The target is a DsrE family protein from Sulfolobaceae, possibly a single domain of it. The site is a mostly helical surface with adjoining loops and a little strand, and the binder is an antibody Fv.

Target sequence: MKYLISVLTDPTESRSNMAKVAHAILYAIELKKNGHEVLIYFDGGGIKAVENENLRKYIDLVVKEGLIYGACGYCASPSHIGGKEKIEKIGIRLIGNEDNHLGIAELVNEGYYPIIV

Starting heavy and light variable domains: VH: EVQLVESGGDLVKPGGSLKLSCAASGFTFSPNLMSWVRQTPDKRLEWVATILGVGSSTYYPDTVKGRFTISRDNAKNTLYLQMSSLKSEDTAMYYCTRTETGLGKTISAMDYWGQGTSVTVSS VL: NIMMTQSPSSLAVSAGEKVTMNCKSSQSLPPLLAVLISLAWYQQKPGQSPKLLIYWASRRYSGVPDRFTGSGSGTDFTLTISSVQTEDLAVYYCHQEYGLDSNTFGGGTKLEIK

Modelled complex:
């Protein structure tokens, strides 16, 4: 099957939230190793996972496994959550921009089943 | 065609320094995870260093941590290994390796290896 | 420190015979953390660099003949060559990656053809 893991959980808000993001990443790798197509989308407060030092090894693993679809560019823009420059420096592409908040429907229409974390 | 060409191997004395280079061609360099792996005279393979294409994180085993530095120049399609405080145990053929990294198609393995460059650390 | 133990260290067989070689990891992990393990097999022919055969324990890399089969899980893994060909003369290495900061190769199995 095809899965889209949309990470909205902000890992900086609590240790519980950090654990949720870490588990979402482990599940993504597990699903890929079980023959599924998997993409991870960092959205809302979840974009903070990309630059989080405590999640660095997990982010590096999903980069290595080719699982990162991108991060929300609207959410990363300065007028919202911010972090655009750090995400770009890391090399994770931005989906949309300050003027264009893109959703998940396009991927769902391509057959990706969404899992919201 | 994918090519990885190592260079800079030499004879050096213990305590010395050496910088290895790996020129990459035939693929898009910047997204790919790159590593150095060495083969010692007894034919054992030992991982030496890894650098991600995205995020620029680096990883090392304890045996070389603090002595070796992996780096890359994506504009020049080149991987480097700066070695210092060299020991006789560092004598090996040093291979540059690629782990192909791409959206939805990555395998967790070194799918291309260069031909190697020889480093000898001897008094 | 993770150790990878390969056996046998060498073997010789006739063309057409079945060969099985083993790789054992010293590391045991809880099930969910075990997803961070990647097990691969490499072939190194005389005078050549290693080439990838198998990744994720059982998946053949592109262009690898069907006679090569990887299997196993947990700490015990095998590489099987169902009908050995003369061009299969090589040393075979297993490799375990755990996360990104632990990479260990086995000592190798040398395959000779009689």
């Amino acid at each position: 099957m095809k899965y889209l893991i949309s990470v909205l959980t902000d890992p900086t808000e609590s240790r519980s939230n950090m654990a949720k993001v870490a588990h979402a990443i482990l599940y993504a790798i597990e699903l890929k190793k079980n023959g599924h197509e998997v993409l991870i989308y960092f959205d809302g407060g979840g974009i903070k996972a990309v630059e989080n030092e405590n999640l660095r090894k997990y982010i590096d693993l999903v980069v290595k496994e080719g699982l990162i679809y991108g991060a929300c560019g609207y959410c990363a823009s300065p007028s919202h959550i911010g972090g655009k420059e750090k995400i770009e420096k890391i090399g994770i592409r931005l989906i949309g921009n300050e003027d264009n908040h893109l959703g998940i429907a396009e991927l769902v229409n391509e057959g990706y089943y969404p899992i919201i974390v | 065609e994918v090519q990885l060409v190592e260079s800079g191997g030499d004879l050096v004395k213990p305590g010395g320094s050496l910088k290895l280079s790996c020129a990459a061609s035939g693929f898009t360099f910047s997204p790919n995870l790159m590593s150095w792996v060495r083969q010692t005279p007894d034919k054992r393979l030992e991982w030496v260093a890894t650098i991600l294409g995205v995020g620029s994180s680096t990883y090392y085993p304890d045996t070389v941590k603090g002595r070796f530095t992996i780096s890359r120049d994506n504009a020049k399609n080149t991987l480097y290994l700066q070695m210092s405080s060299l020991k006789s145990e560092d004598t090996a053929m040093y291979y540059c390796t690629r782990t192909e990294t791409g959206l939805g198609k990555t395998i967790s393995a070194m799918d291309y290896w260069g031909q190697g460059t020889s480093v000898t650390v001897s008094s | 420190n993770i150790m990878m133990t390969q056996s046998p260290s060498s073997l010789a067989v006739s063309a057409g015979e079945k060969v099985t070689m083993n790789c054992k990891s010293s590391q045991s992990l809880p099930p969910l953390l075990a997803v961070l393990i990647s097990l691969a097999w490499y072939q190194q022919k005389p005078g050549q660099s290693p080439k990838l055969l198998i990744y994720w324990a059982s998946r053949r890399y592109s262009g690898v003949p069907d006679r090569f089969t990887g299997s196993g899980s947990g700490t015990d893994f095998t590489l099987t060559i169902s009908s050995v060909q003369t061009e299969d003369l090589a040393v075979y290495y297993c490799h375990q990656e755990y996360g990104l900061d632990s990479n260990t190769f086995g000592g190798g199995t040398k395959l000779e053809i009689k």

Binder residues carry H: or L: and are numbered sequentially along each chain; target residues have no prefix. Every structure and binding outcome here is computed, with nothing measured. Each mutant is built on and compared with the reference, the best design so far.

## Mutant 1

In H:T101V/H:G102Q/L:S38Q, the threonine lies against K64, while the glycine grazes G66 and the serine K33. The mutant ranks higher and becomes the reference. H:V101 stays on K64, H:Q102 remains peripheral, and L:Q38 has no lasting contact. Valine may suit the lysine's hydrocarbon stem, and H:T106 gains hydrogen bonds to the E65 and G66 backbone, but neither effect is isolated.

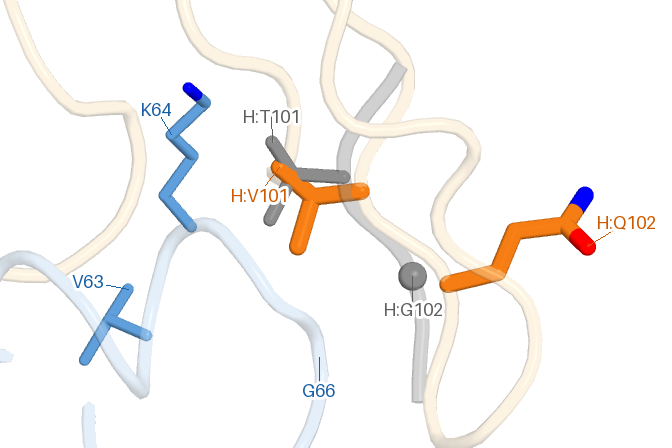
H:T101V/H:G102Q near V63, K64 and G66, with old side chains gray, new ones orange and target residues blue. In every panel, a dashed line is a polar contact in that particular model; the text goes by what most predictions agree on, which may be fewer bonds.

## Mutant 2

L:V35G/L:I37R/L:D101E changes a valine resting on I29 and E30, an isoleucine that shares its backbone hydrogen bonding to K33, and an aspartate paired with K57. The predicted loss is large, with no reliable placement of the antibody. Glycine may loosen CDR-L1, and arginine may be repelled by K33.

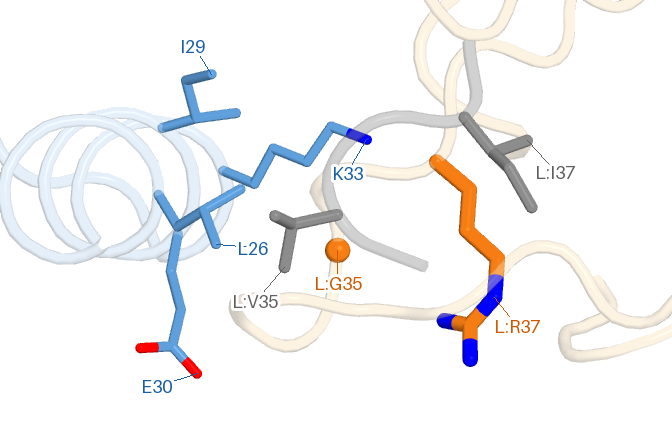
L:V35G/L:I37R overlaid on the reference pose, near L26, I29, E30 and K33.

## Mutant 3

H:Y59S/H:L103Q/L:I37L replaces the tyrosine hydrogen-bonded to D60, the leucine against L39 and Y69, and the isoleucine at K33. It ranks far lower. H:Q103 still meets L39 and bonds to the I68 backbone, and L:L37 keeps its backbone bond. However, H:S59 loses D60, probably for lack of reach, and packing against K57 and L61 weakens in the model.

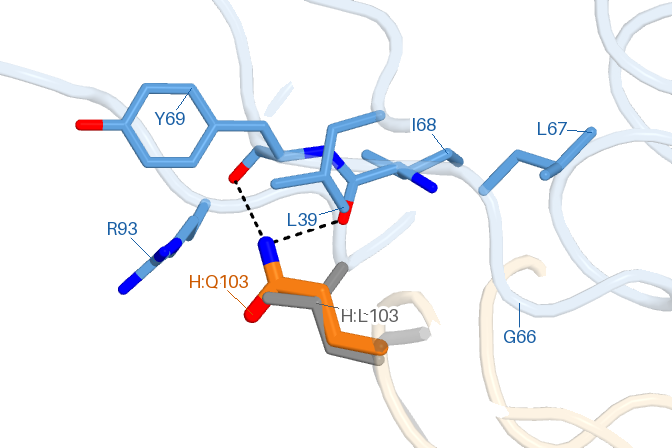
H:L103Q among L39, I68, Y69 and neighbors.

## Mutant 4

H:V54S/L:Y98L/L:G99L alters a valine against G91, a tyrosine without stable target contact, and a glycine skimming L61. The mutant is predicted to bind much more weakly, and its pose is uncertain. The old contacts explain little; the tyrosine might support CDR-L3 from within.

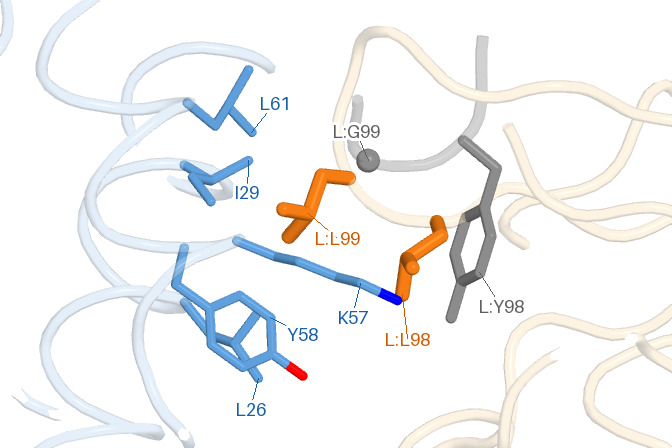
L:Y98L/L:G99L near K57, Y58 and L61.

## Mutant 5

H:L103Y/H:G104V/L:L36F enlarges the leucine at L39 and Y69, the glycine bonded backbone to backbone with G66, and the leucine at L26. It falls far below the reference, without a dependable pose. Crowding is plausible, especially where glycine lets the two backbones approach.

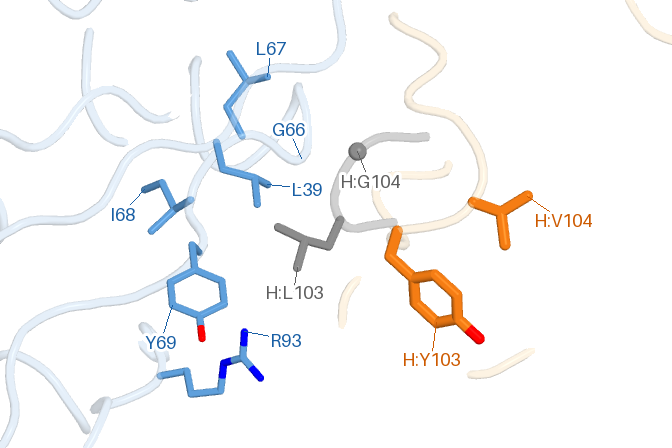
H:L103Y/H:G104V overlaid on the reference pose, near L39, G66 and Y69.

## Mutant 6

L:L32N/L:V35F/L:D101Y changes the leucine covering L26 and Y27, the valine at I29, E30 and K33, and the partner of K57. A large predicted loss follows. L:N32 and L:Y101 make no sustained contact, L:F35 only brushes K33, and H:T106 loses its bonds to E65 and G66. Giving up both hydrophobic packing and a salt bridge probably unseats the light chain.

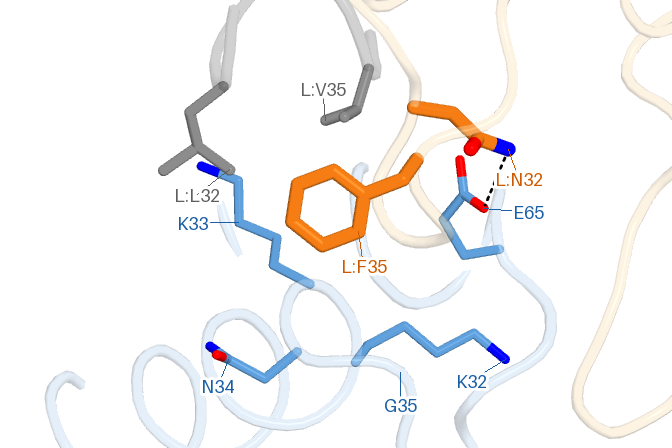
L:L32N/L:V35F near K32, K33 and E65, with the old binder overlaid on the new pose.

## Mutant 7

In H:Q102E/L:L32W/L:L100G, the glutamine grazes G66, L:L32 covers L26 and Y27, and L:L100 spans D60, L61 and K64. This ranks much lower and yields no trustworthy pose. Glycine removes a broad nonpolar contact, while tryptophan may not fit.

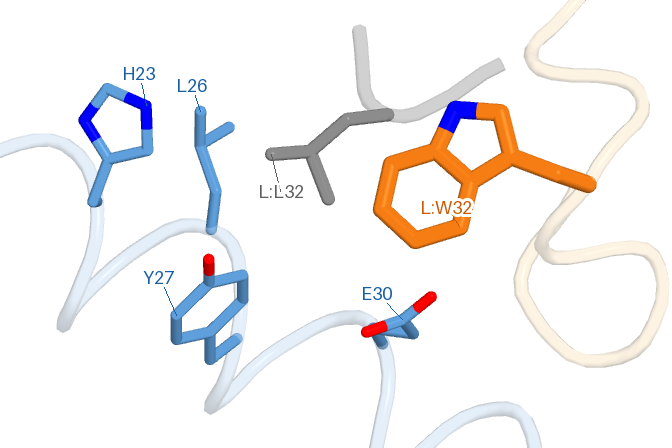
L:L32W overlaid on the reference pose, near H23, L26, Y27 and E30.

## Mutant 8

H:L52S/L:R59Y/L:E97Y replaces a leucine against D60 and V63, an arginine loosely near K32, K33 and G35, and the glutamate paired with K64. Predicted binding is far weaker, and the placement is unresolved. Tyrosine cannot balance the charge of K64, and serine would likely leave V63 uncovered.

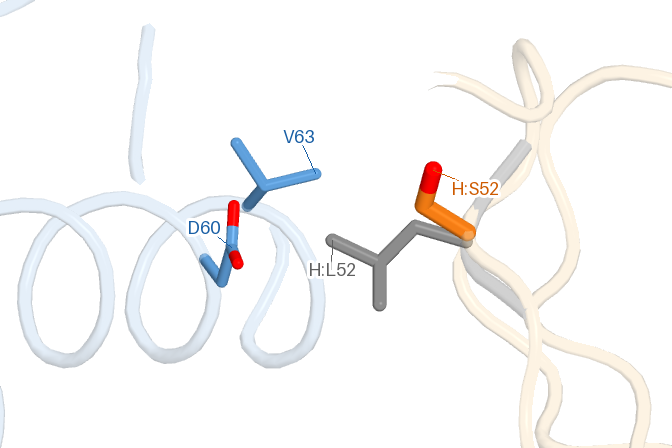
H:L52S overlaid on the reference pose, beside D60 and V63.

## Mutant 9

H:S108G/L:G99F exchanges a serine hydrogen-bonded to E65 and a glycine just reaching L61. The result is a predicted gain, and both substitutions carry forward. L:F99 nestles against K57, Y58 and L61, while the H:G108 backbone bonds to K64. L:L33 gains L26 and L:L36 gains I29, although L:L100 leaves L61 and H:T106 drops its bonds to E65 and G66. The ring plausibly fills unused nonpolar space, but the two substitutions share the credit.

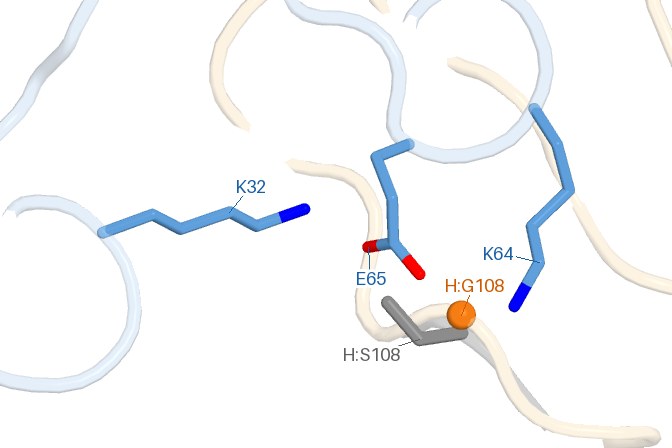
H:S108G near K32, K64 and E65.

## Mutant 10

H:S56G/H:Y59I/H:G104A alters the serine against I90, the tyrosine at D60 and the glycine at G66. The mutant ranks far lower, with no settled pose. Isoleucine cannot supply the hydroxyl bond to D60, and even alanine may crowd the backbone pairing.

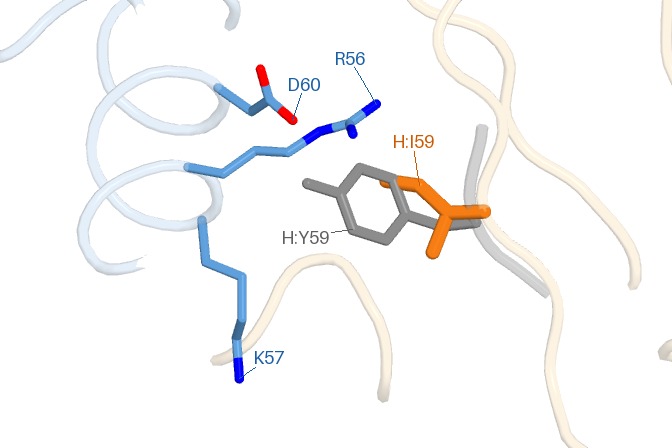
H:Y59I overlaid on the reference pose, near R56, K57 and D60.

## Mutant 11

H:S57W/H:L103S/L:F99M changes the serine bonded to R56 and D60, the leucine on L39, and the ring at K57, Y58 and L61. The predicted loss is severe, and the pose is unreliable. Tryptophan may overfill a polar spot, while serine offers L39 little nonpolar surface.

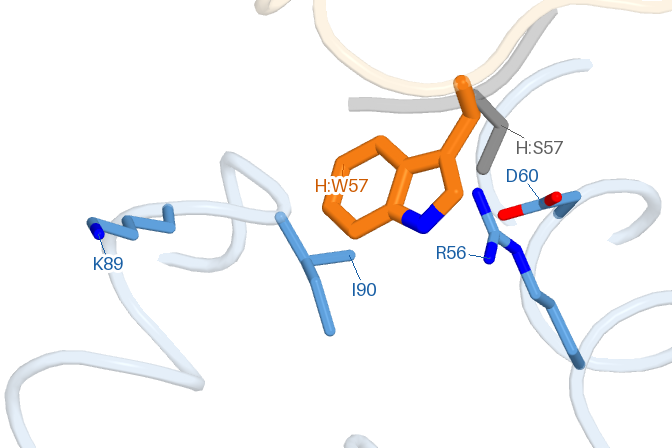
H:S57W overlaid on the reference pose, near R56, D60, K89 and I90.

## Mutant 12

H:L33K/L:F99W replaces a leucine alongside K64 and the phenylalanine at K57, Y58 and L61. It is predicted to bind far more weakly, with no clear placement. Lysine facing lysine suggests repulsion, though the larger ring could also be responsible.

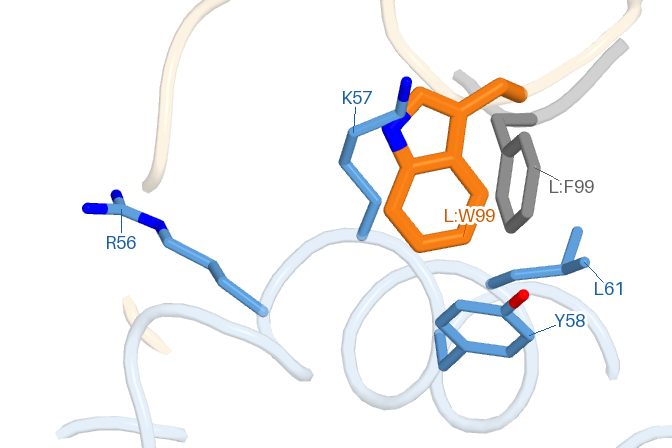
L:F99W overlaid on the reference pose, near R56, K57, Y58 and L61.

## Mutant 13

L:L32M/L:I37Q/L:F99Q alters the leucine at L26 and Y27, the isoleucine backbone-bonded to K33, and the same phenylalanine. It ranks much lower. L:M32 trades Y27 for H23, L:Q37 retains the backbone bond, and L:L33 leaves L26. L:Q99 merely skims K57, so lost packing against Y58 and L61 is a likely contributor.

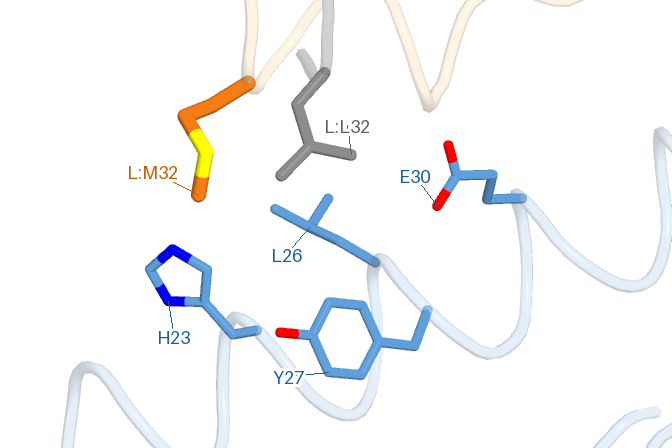
L:L32M near H23, L26, Y27 and E30.

## Mutant 14

In H:V54S/H:T58I/H:T106S, the valine touches I90 and G91, H:T58 has no persistent contact, and H:T106 rests on E65 while its backbone bonds to K32. This mutant ranks higher and becomes the reference. H:S54 hydrogen-bonds to the K89 and I90 backbone, H:I58 stays off the target, and H:S106 keeps the threonine's contacts. L:E97 gains packing against K64, while L:L36 leaves I29. The new hydroxyl at H:S54 is the likeliest benefit, although the same substitution accompanied a large loss in mutant 4.

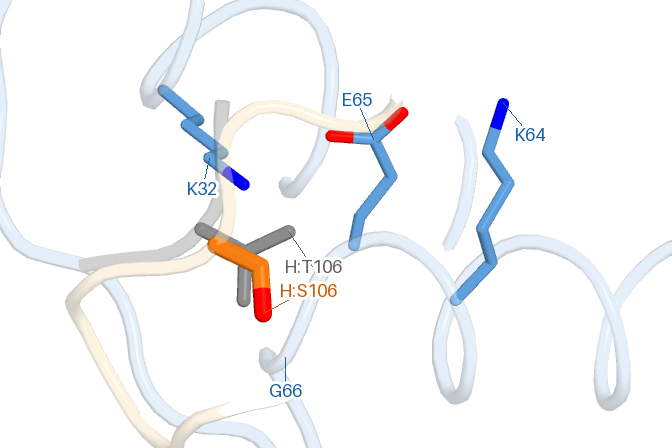
H:T106S near K32, K64, E65 and G66.

## Mutant 15

H:S106Y/H:G108Y replaces small residues whose backbones bond to K32 and K64, respectively. A large predicted loss results. The tyrosines lie against K32 and E65, but both backbone bonds vanish, along with packing of H:L52 against V63, H:S56 against I90 and H:T99 against K64. The rings probably push the heavy chain out of position.

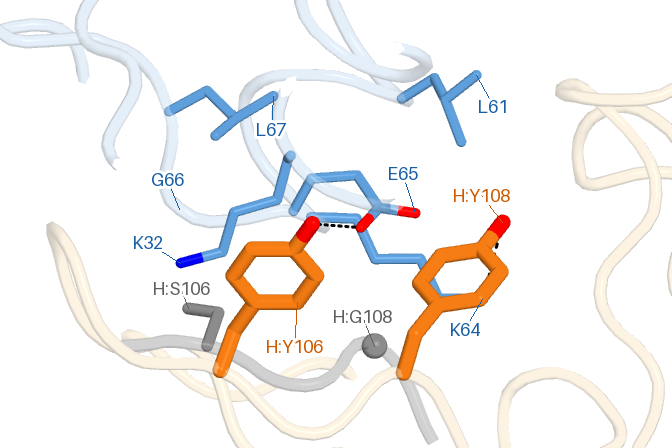
H:S106Y/H:G108Y near K32, K64 and E65.

## Mutant 16

H:S54G/H:S56G/H:G108S changes the serine bonded to K89 and I90, its neighbor against I90, and the glycine at K64. The mutant ranks lower. H:S108 keeps the backbone bond and adds one to E65, but H:G54 and H:G56 only graze K89, the latter also R56. Losing the hold on I90 apparently outweighs the added bond.

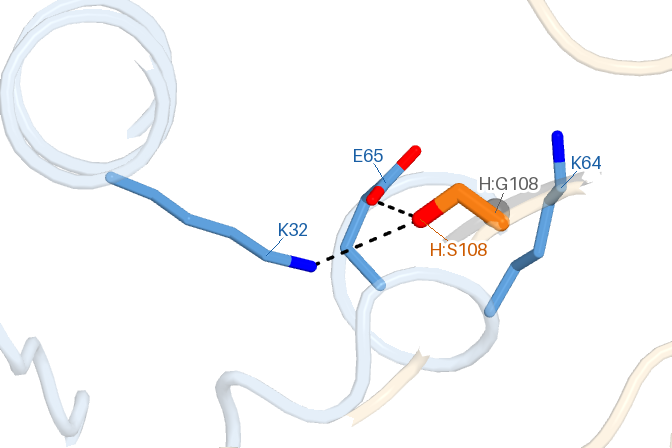
H:G108S near K32, K64 and E65.

## The final design

Mutant 14 is the best overall, ranking far above the start with a confidently predicted interface. It carries H:V54S/H:T58I/H:T101V/H:G102Q/H:T106S/H:S108G/L:S38Q/L:G99F.

Final sequence: VH: EVQLVESGGDLVKPGGSLKLSCAASGFTFSPNLMSWVRQTPDKRLEWVATILGSGSSIYYPDTVKGRFTISRDNAKNTLYLQMSSLKSEDTAMYYCTRTEVQLGKSIGAMDYWGQGTSVTVSS VL: NIMMTQSPSSLAVSAGEKVTMNCKSSQSLPPLLAVLIQLAWYQQKPGQSPKLLIYWASRRYSGVPDRFTGSGSGTDFTLTISSVQTEDLAVYYCHQEYFLDSNTFGGGTKLEIK

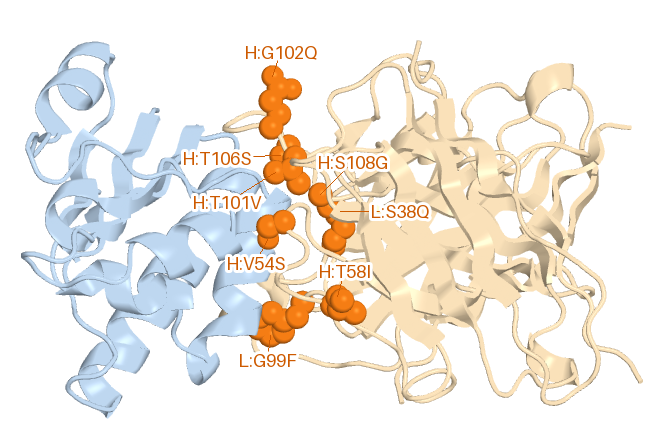
The final complex, with the target pale blue, the binder pale orange and side chains that differ from the start as orange spheres.

Because substitutions always come in groups, preferences at single positions remain inferences. The predictions favor surrounding K64 with aliphatic side chains, H:L33 and H:V101, and pairing K64 and K57 with the acids L:E97 and L:D101. They favor hydroxyls toward D60, from H:S57 and H:Y59, and toward the K89 and I90 backbone, from H:S54. Nonpolar patches suit phenylalanine at L:F99, against Y58 and L61, and leucine at L:L32, L:L36, L:L100, H:L52 and H:L103.

Small residues at H:G104, H:S106 and H:G108 appear to allow close backbone bonding to G66, K32 and K64, while L:V35 and L:I37 hold K33 through their backbones. The predictions argue against adding bulk at those small CDR-H3 positions, placing positive charge beside the target's lysines, removing the salt bridges, or stripping nonpolar contacts down to glycine or polar side chains that find no partner.